Substitutions in a nanobody against FliT

The target is the flagellar protein FliT from Nitrincola, possibly a single domain of it: MTLMSLAEKLSDLTRQALSYTDARDWAALELLQNEREKLLLQLRDHISERPVQSEQESLRLAEILNQIKDADQGMSQRIERLKAELLDENHDLKKGQRMQKAYKPLG

The starting design is a nanobody (VHH) of 118 residues: QVQLQESGGGLVQPGGSLRLSCIASGRTSSINLMGWFRQVPGKERTFVSGIYVVGDIPYYVNSVKGRFTISRDRAKNTVYLQMNSLKPEDTAVYYCAAYEVKLQTRYWGQGTQVTVSS

The two are predicted to dock like this:
């Protein structure tokens, strides 16, 4: 898999995470987060094996990664709001723990 | 909007080590890359090492790979460059840089002198 195709796939998975968050499908979000972490490790290994040949390549990758950062920030805000709502209701503490476990920002 | 302050430069013998620090302040949440460039008098500023904020993924040019290590302390908004096995050709002014993709803007520090000499 090429460096750019790994980055694009990671961005695609991050966009899917918003859909699972909206649907409150925490089990699917947890599985998606595991895949995101695997792709991030592959991306890191790919970068460590090959020195960057040009600044343009690094800026292009940063642009793709910024899409992930933006989506993660929005999703973190949604999750914190949902957690606060569940803590106010007390009996939904397990849902809050599942939601927190299912999602970790990458950056 | 983003300010960068380097520290840690100095005079060292060949084979020695230095650790550079760069503290970022201001609107740092928008930064996508941080890293280091260096400049020898009379020549253009050249890239040394960088780190992608997403994943904290380091990358290097060939001439420093294996000798330099870039890292980031997210809580302190600080980037470090550990420079080992220093050579006279590493002598330069080292600049911290940060890049913001959305504004296509690079921010620079003031620079810190590194001198490797007997």
């Amino acid at each position: 898999m090429t460096l750019m195709s790994l980055a694009e796939k990671l961005s695609d998975l991050t966009r899917q995470a918003l859909s699972y968050t909206d649907a409150r499908d925490w089990a699917a979000l947890e599985l998606l987060q595991n895949e995101r972490e695997k792709l991030l490790l592959q991306l890191r290994d790919h970068i460590s094996e090959r020195p960057v040949q040009s600044e343009q390549e690094s800026l292009r990758l940063a642009e793709i990664l910024n899409q992930i950062k933006d989506a993660d920030q929005g999703m973190s805000q949604r999750i914190e709001r949902l957690k606060a709502e569940l803590l106010d209701e007390n009996h939904d503490l397990k849902k809050g723990q599942r939601m927190q476990k299912a999602y970790k920002p990458l950056g | 909007q983003v300010q960068l302050q380097e520290s840690g430069g100095g005079l060292v013998q060949p084979g020695g080590s230095l650790r550079l620090s760069c503290i970022a302040s201001g609107r740092t949440s928008s930064i996508n890359l941080m890293g280091w460039f260096r400049q020898v008098p009379g020549k253009e500023r050249t890239f040394v090492s960088g780190i992608y904020v997403v994943g904290d993924i380091p990358y290097y040019v060939n001439s420093v790979k294996g000798r330099f290590t870039i890292s980031r302390d997210r809580a302190k908004n600080t980037v470090y460059l550990q420079m080992n096995s220093l050579k006279p050709e590493d002598t330069a002014v080292y600049y911290c840089a940060a890049y913001e993709v959305k504004l296509q803007t690079r921010y620079w520090g003031q620079g810190t002198q590194v001198t490797v000499s007997s």

Every structure here is predicted, and every outcome is computed from the modelled interface rather than measured. Numbering runs sequentially along each chain and follows no antibody scheme.

The nanobody sits mainly on a helical surface between target L40 and D70. In CDR2, Y52 lies against target I47, S58, L61, A62 and L65, with binder V54, I57 and Y59 covering nearby surface. In CDR1, the backbones of S29 and I31 hydrogen-bond to target K69, and N32 bonds to target N66. In CDR3, Y99 rests on target L59, V101 meets target A62, E63 and N66, and R106 forms a salt bridge with target E55. Each mutant is made from, and compared with, the best design so far, called the parent. All substitutions are in the binder.

The first mutant, I57L with R106Y, comes out ahead in the prediction. L57 keeps the isoleucine's contacts with target L43, R44 and I47 and also reaches L40, perhaps because leucine branches farther from the backbone. Y106 replaces the salt bridge to target E55 with a hydrogen bond. Elsewhere, binder V54 picks up target I68 and the backbone of binder D56 bonds to target R44, while binder L33 leaves target A62 and Y52 leaves target I47. The credit cannot be divided, and both substitutions carry forward.

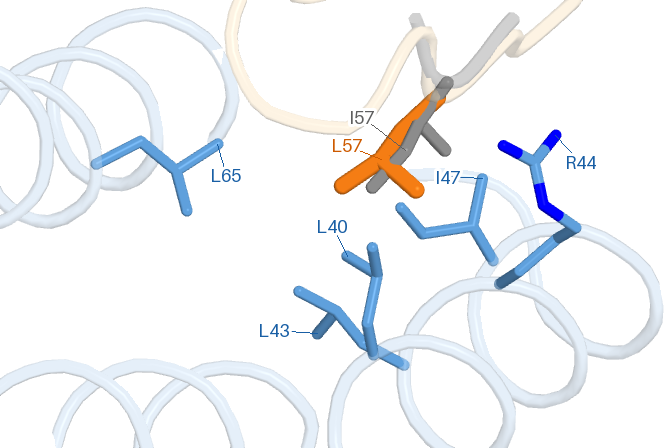
I57L among target L40, L43, R44, I47 and L65, with the old side chain gray, the new one orange and target residues blue. The close-ups each come from a single predicted structure, whose polar contacts are dashed; the text follows the consensus of the predictions, so the two can differ.

N32H with P58S is a large predicted loss. In the parent, N32 lies against target N66 and hydrogen-bonds to it, while P58 in CDR2 only grazes target R44 and I47. The mutant cannot be placed reliably, so its contacts are unknown. A histidine ring may fit poorly where the smaller amide sits, though this pair alone cannot show that.

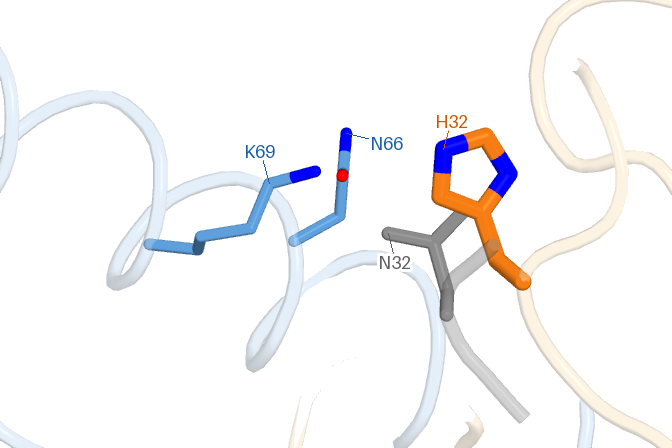
N32H beside target N66 and K69.

P58Y with Y59L comes out far behind in the prediction. The parent's Y59 touches target V52 and S58 and hydrogen-bonds to that serine. Leucine has no side-chain group for such a bond, and tyrosine at binder position 58 adds considerable bulk next door. Either could matter, but there is no dependable model of the complex to inspect.

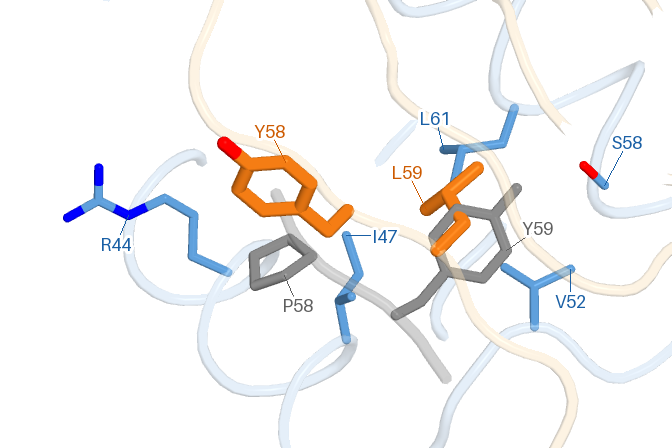
P58Y and Y59L with target R44, I47, V52, S58 and L61.

P58S alone is a predicted gain and joins the parent. The new serine only brushes target I47, and the main differences lie around it. Binder Y52 and Y59 both settle against target I47, and framework K65 bonds to the backbone of target R50. Binder D56 loses its bond to target R44, and Y59 its packing against target S58. Removing the rigid proline may let neighbouring side chains seat better. The result also points to N32H as the likely trouble in the earlier pair.

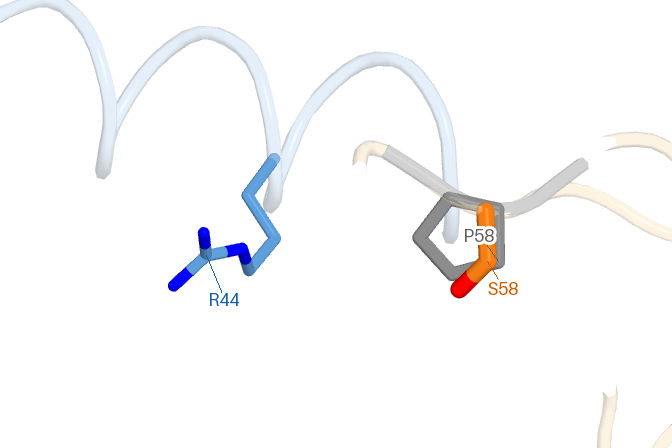
P58S near target R44.

Y99R with Y106F is expected to hurt badly. The first substitution puts a charge where an aromatic ring covers the nonpolar target L59, and the second removes the hydroxyl available to bond with target E55. No trustworthy arrangement emerges for the mutant, and the two effects cannot be separated.

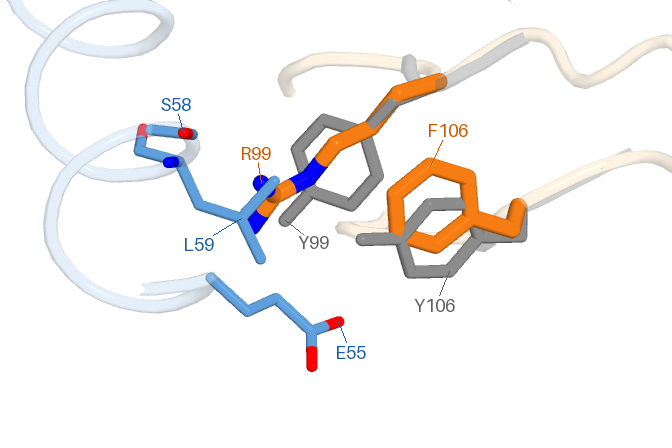
Y99R and Y106F laid onto the parent's pose, with target E55, S58 and L59.

S58A is predicted to be tolerated, finishing about level with the parent, which keeps its serine. Alanine skims target I47 and S48, much as serine skims I47. The hydroxyl at binder position 58 therefore seems dispensable, which fits the idea that the earlier gain comes from losing proline.

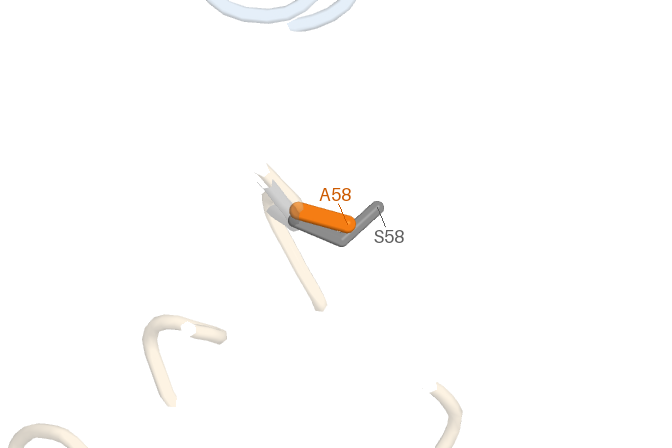
S58A in the binder, with no target residue near enough to draw.

Pairing G55S with Y99F gives a large predicted loss and leaves the binding mode unresolved. In the parent, G55 of CDR2 uses its backbone to hydrogen-bond with target R44 and with the backbone of target L106. A side chain could disturb that close approach. Phenylalanine keeps the ring that meets target L59 but drops its hydroxyl, and the pair does not reveal whether that matters.

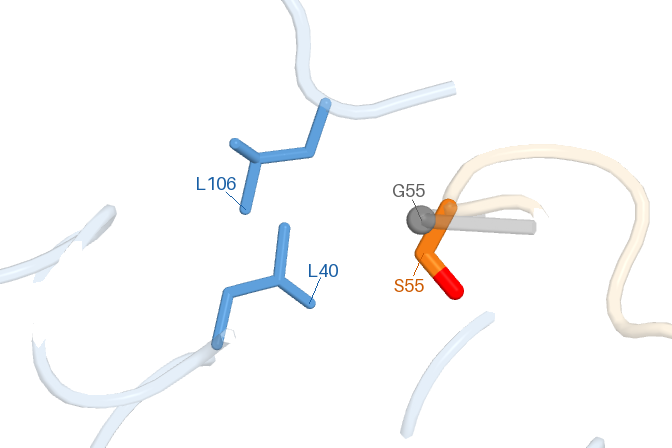
G55S superimposed on the parent's pose, with target L40 and L106.

I31K with Y106D is predicted to be very damaging. The parent's I31 bonds through its backbone to target K69, and Y106 bonds to target E55. Each substitution would bring like charges together, lysine near lysine and aspartate near glutamate. Repulsion is plausible, but it remains an inference because the mutant has no reliable placement.

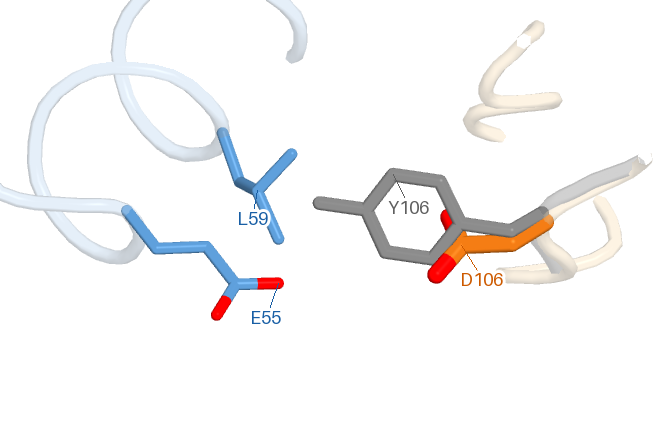
Y106D laid onto the parent's pose, beside target E55 and L59.

V53M with Y99V also falls far behind in the prediction, with no convincing docked structure. The parent's V53, in CDR2, makes only glancing contact with target L106 and G107, and a longer methionine may be hard to accommodate. At binder position 99, valine may be too short to cover target L59 as tyrosine does.

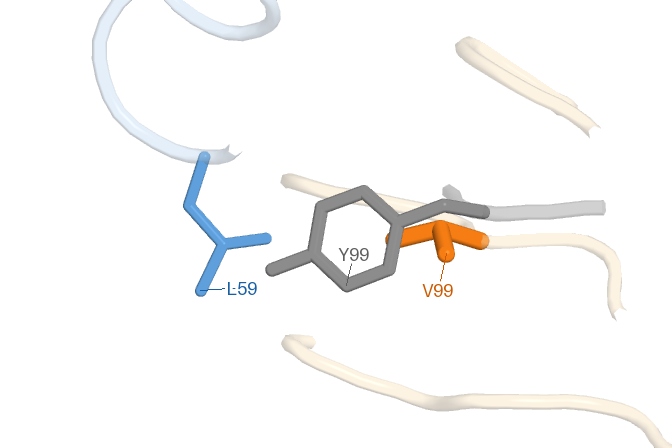
Y99V next to target L59.

For V53A with Y59L, the result is a large predicted loss. Here the new contacts can be read. A53 has no consistent partner on the target. Binder L59 touches target I47, V52 and S58 but lacks the tyrosine's hydrogen bond to that serine. Binder L57 gains target L65 and binder K65 gains target P51, while two contacts that arrived with P58S disappear: Y52 with target I47, and K65 with target R50. Nonpolar contact may be a poor exchange for the tyrosine's bond, although V53A could share the blame.

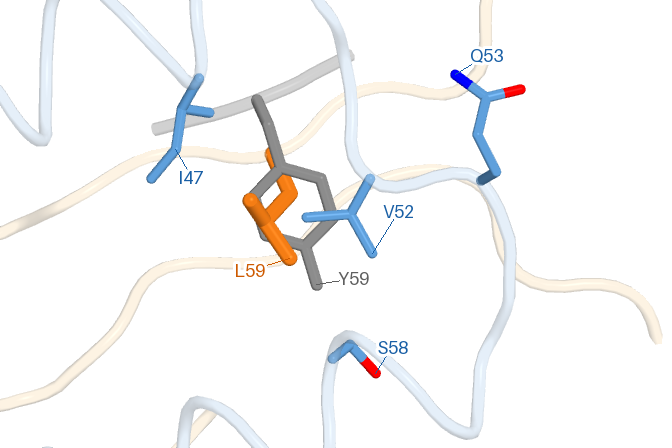
Y59L among target I47, V52, Q53 and S58.

G55S by itself is expected to hurt severely, so the earlier loss with Y99F needs no contribution from the phenylalanine. The parent's backbone bonds to target R44 and L106 cannot be checked in the mutant, whose position is uncertain. Glycine allows backbone angles and close approaches that other residues resist, and this turn of CDR2 probably needs one or both.

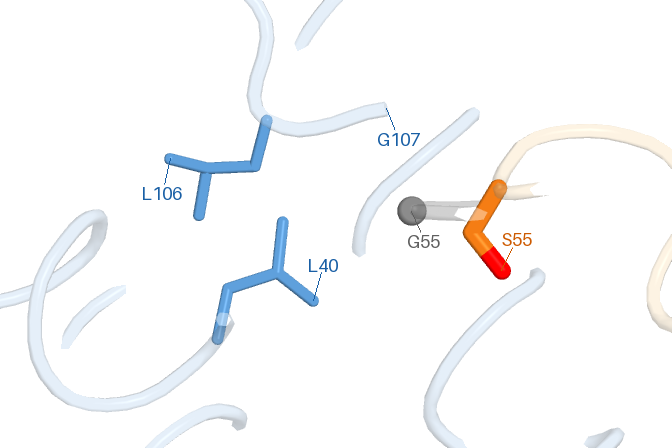
G55S with target L40, L106 and G107.

V54T comes out far behind in the prediction and yields no settled complex. The parent's V54 rests on target L65. Threonine has nearly the shape of valine but swaps a methyl for a hydroxyl, so the likely cost is a polar group pressed against a hydrophobic surface.

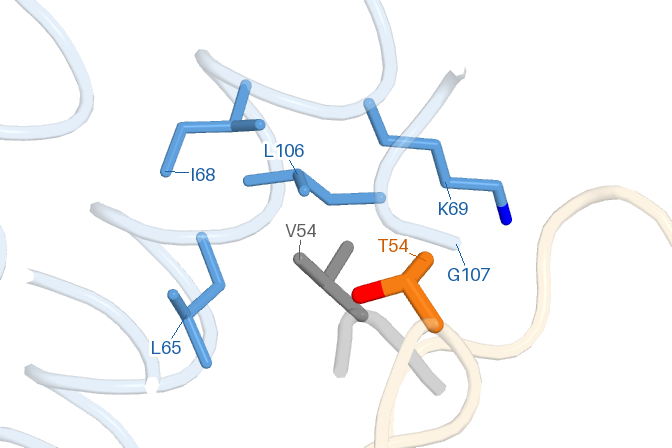
V54T overlaid on the parent's pose, with target L65, I68, K69, L106 and G107.

Y99I is predicted to be strongly damaging. The parent's tyrosine lies on target L59, and the mutant cannot be positioned with confidence. Isoleucine is ordinarily a reasonable partner for leucine, which suggests that hydrophobicity is insufficient here and that the tyrosine's reach or flat face matters.

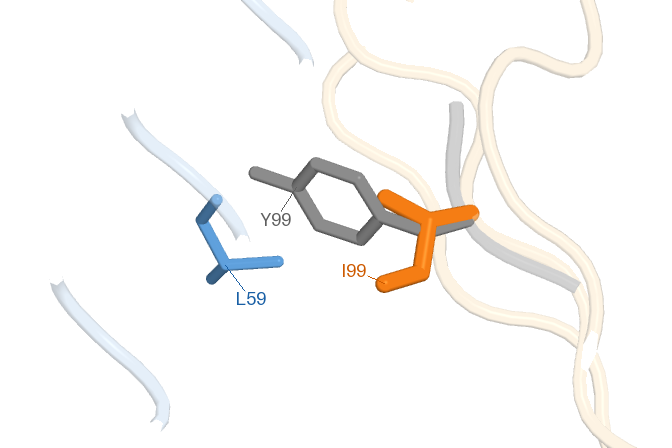
Y99I laid onto the parent's pose, beside target L59.

S29G with V54T is another large predicted loss, again without a dependable structure. The parent's S29 bonds to target K69 through its backbone, which glycine could still do, though it may loosen CDR1. V54T, at the contact with target L65, already produces a large loss alone, so little can be concluded about S29G.

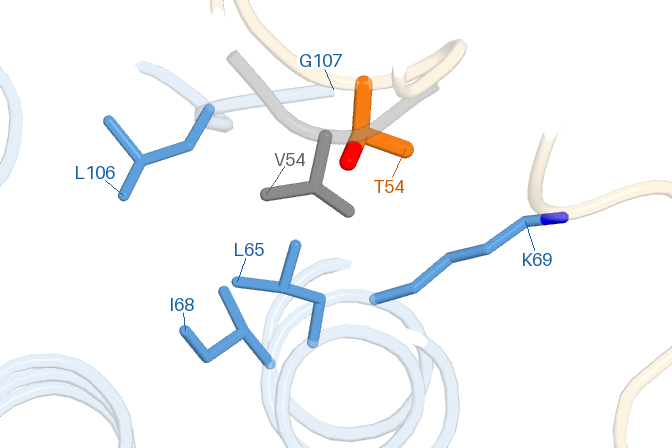
V54T placed on the parent's pose, among target L65, I68, K69, L106 and G107.

S30V with Y106D is expected to hurt greatly. The nanobody shifts on the target, and neither new residue finds a lasting partner. The light touch of binder S30 on target K69 is gone, as is the bond from Y106 to target E55. Both mutants containing Y106D fare badly, consistent with repulsion from that glutamate, but neither isolates it.

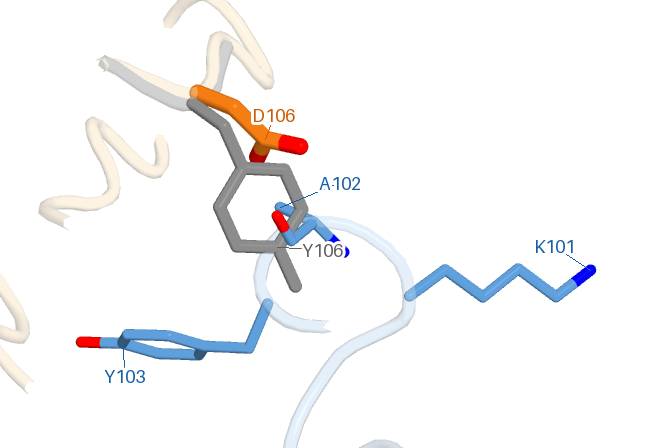
Y106D with the parent laid onto the mutant's pose, near target K101, A102 and Y103.

On its own, Y99V lands far behind the parent in the prediction, enough to account for its earlier showing with V53M. No reliable model shows what becomes of the contact with target L59. As with isoleucine, a short branched side chain appears unable to stand in for the tyrosine.

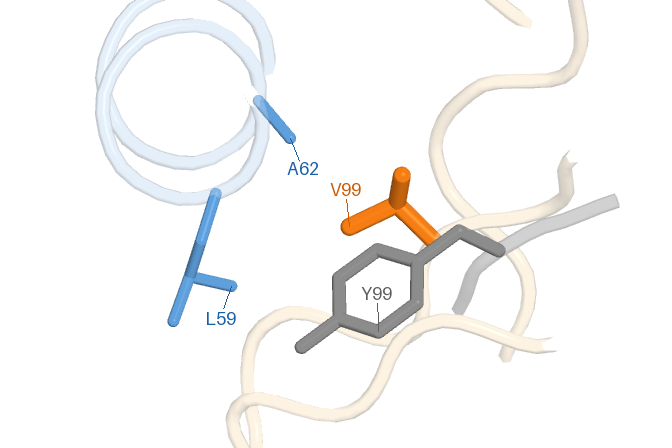
Y99V with target L59 and A62.

N32D with Y106W is predicted to be advantageous, and both substitutions are kept. D32 preserves the asparagine's packing and hydrogen bond with target N66 and adds a salt bridge to target K69, supplying a charge with almost no change in size. W106 gives up the bond to target E55 and lies against target L59, which binder Y99 also covers. Either the charge pair or the broader aromatic contact could explain the gain, and both may contribute.

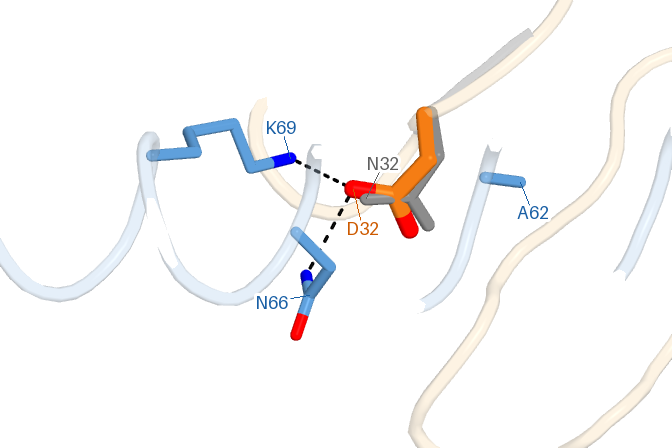
N32D beside target A62, N66 and K69.

This mutant is the best design overall and comes out far ahead of the start in the prediction, with a confidently modelled interface. Relative to the start it carries N32D, I57L, P58S and R106W.

Its sequence is: QVQLQESGGGLVQPGGSLRLSCIASGRTSSIDLMGWFRQVPGKERTFVSGIYVVGDLSYYVNSVKGRFTISRDRAKNTVYLQMNSLKPEDTAVYYCAAYEVKLQTWYWGQGTQVTVSS

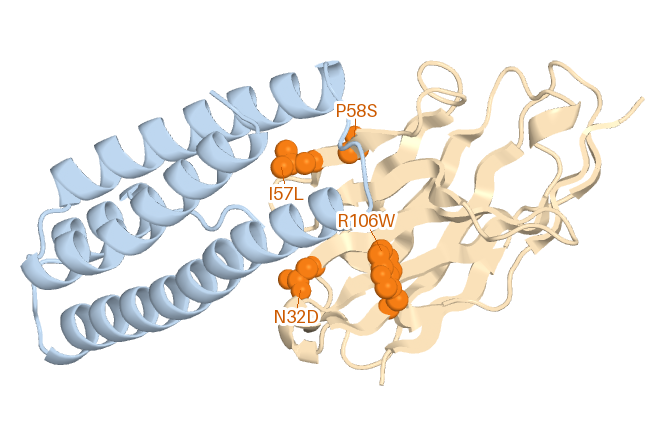
The whole final complex, with the target pale blue, the binder pale orange and the side chains that differ from the start as orange spheres.

The predictions favor a binder that covers the target's nonpolar helical surface, around L43, I47, L61, A62 and L65, with CDR2. That means tyrosine at binder position 52, nonpolar valine at 54, glycine at 55 and an aliphatic residue such as leucine at 57. A small serine or alanine suits position 58, and tyrosine at 59 provides both packing and a hydrogen bond to target S58. In CDR3, the favored arrangement puts the large aromatics Y99 and W106 on target L59, with V101 against target A62, E63 and N66. The case for Y52 and V101 rests on modelled contacts alone, since neither is varied.

Around this core, the predictions favor matched polar partners: binder D32 with target N66 and K69, the CDR1 backbone with target K69, and binder K102 with target D70. The clearest things to avoid, each tested alone, are serine at binder position 55, threonine at 54, and isoleucine or valine at 99. Histidine at 32 is strongly suspect, while leucine at 59 and aspartate at 106 are disfavored only on the evidence of paired substitutions.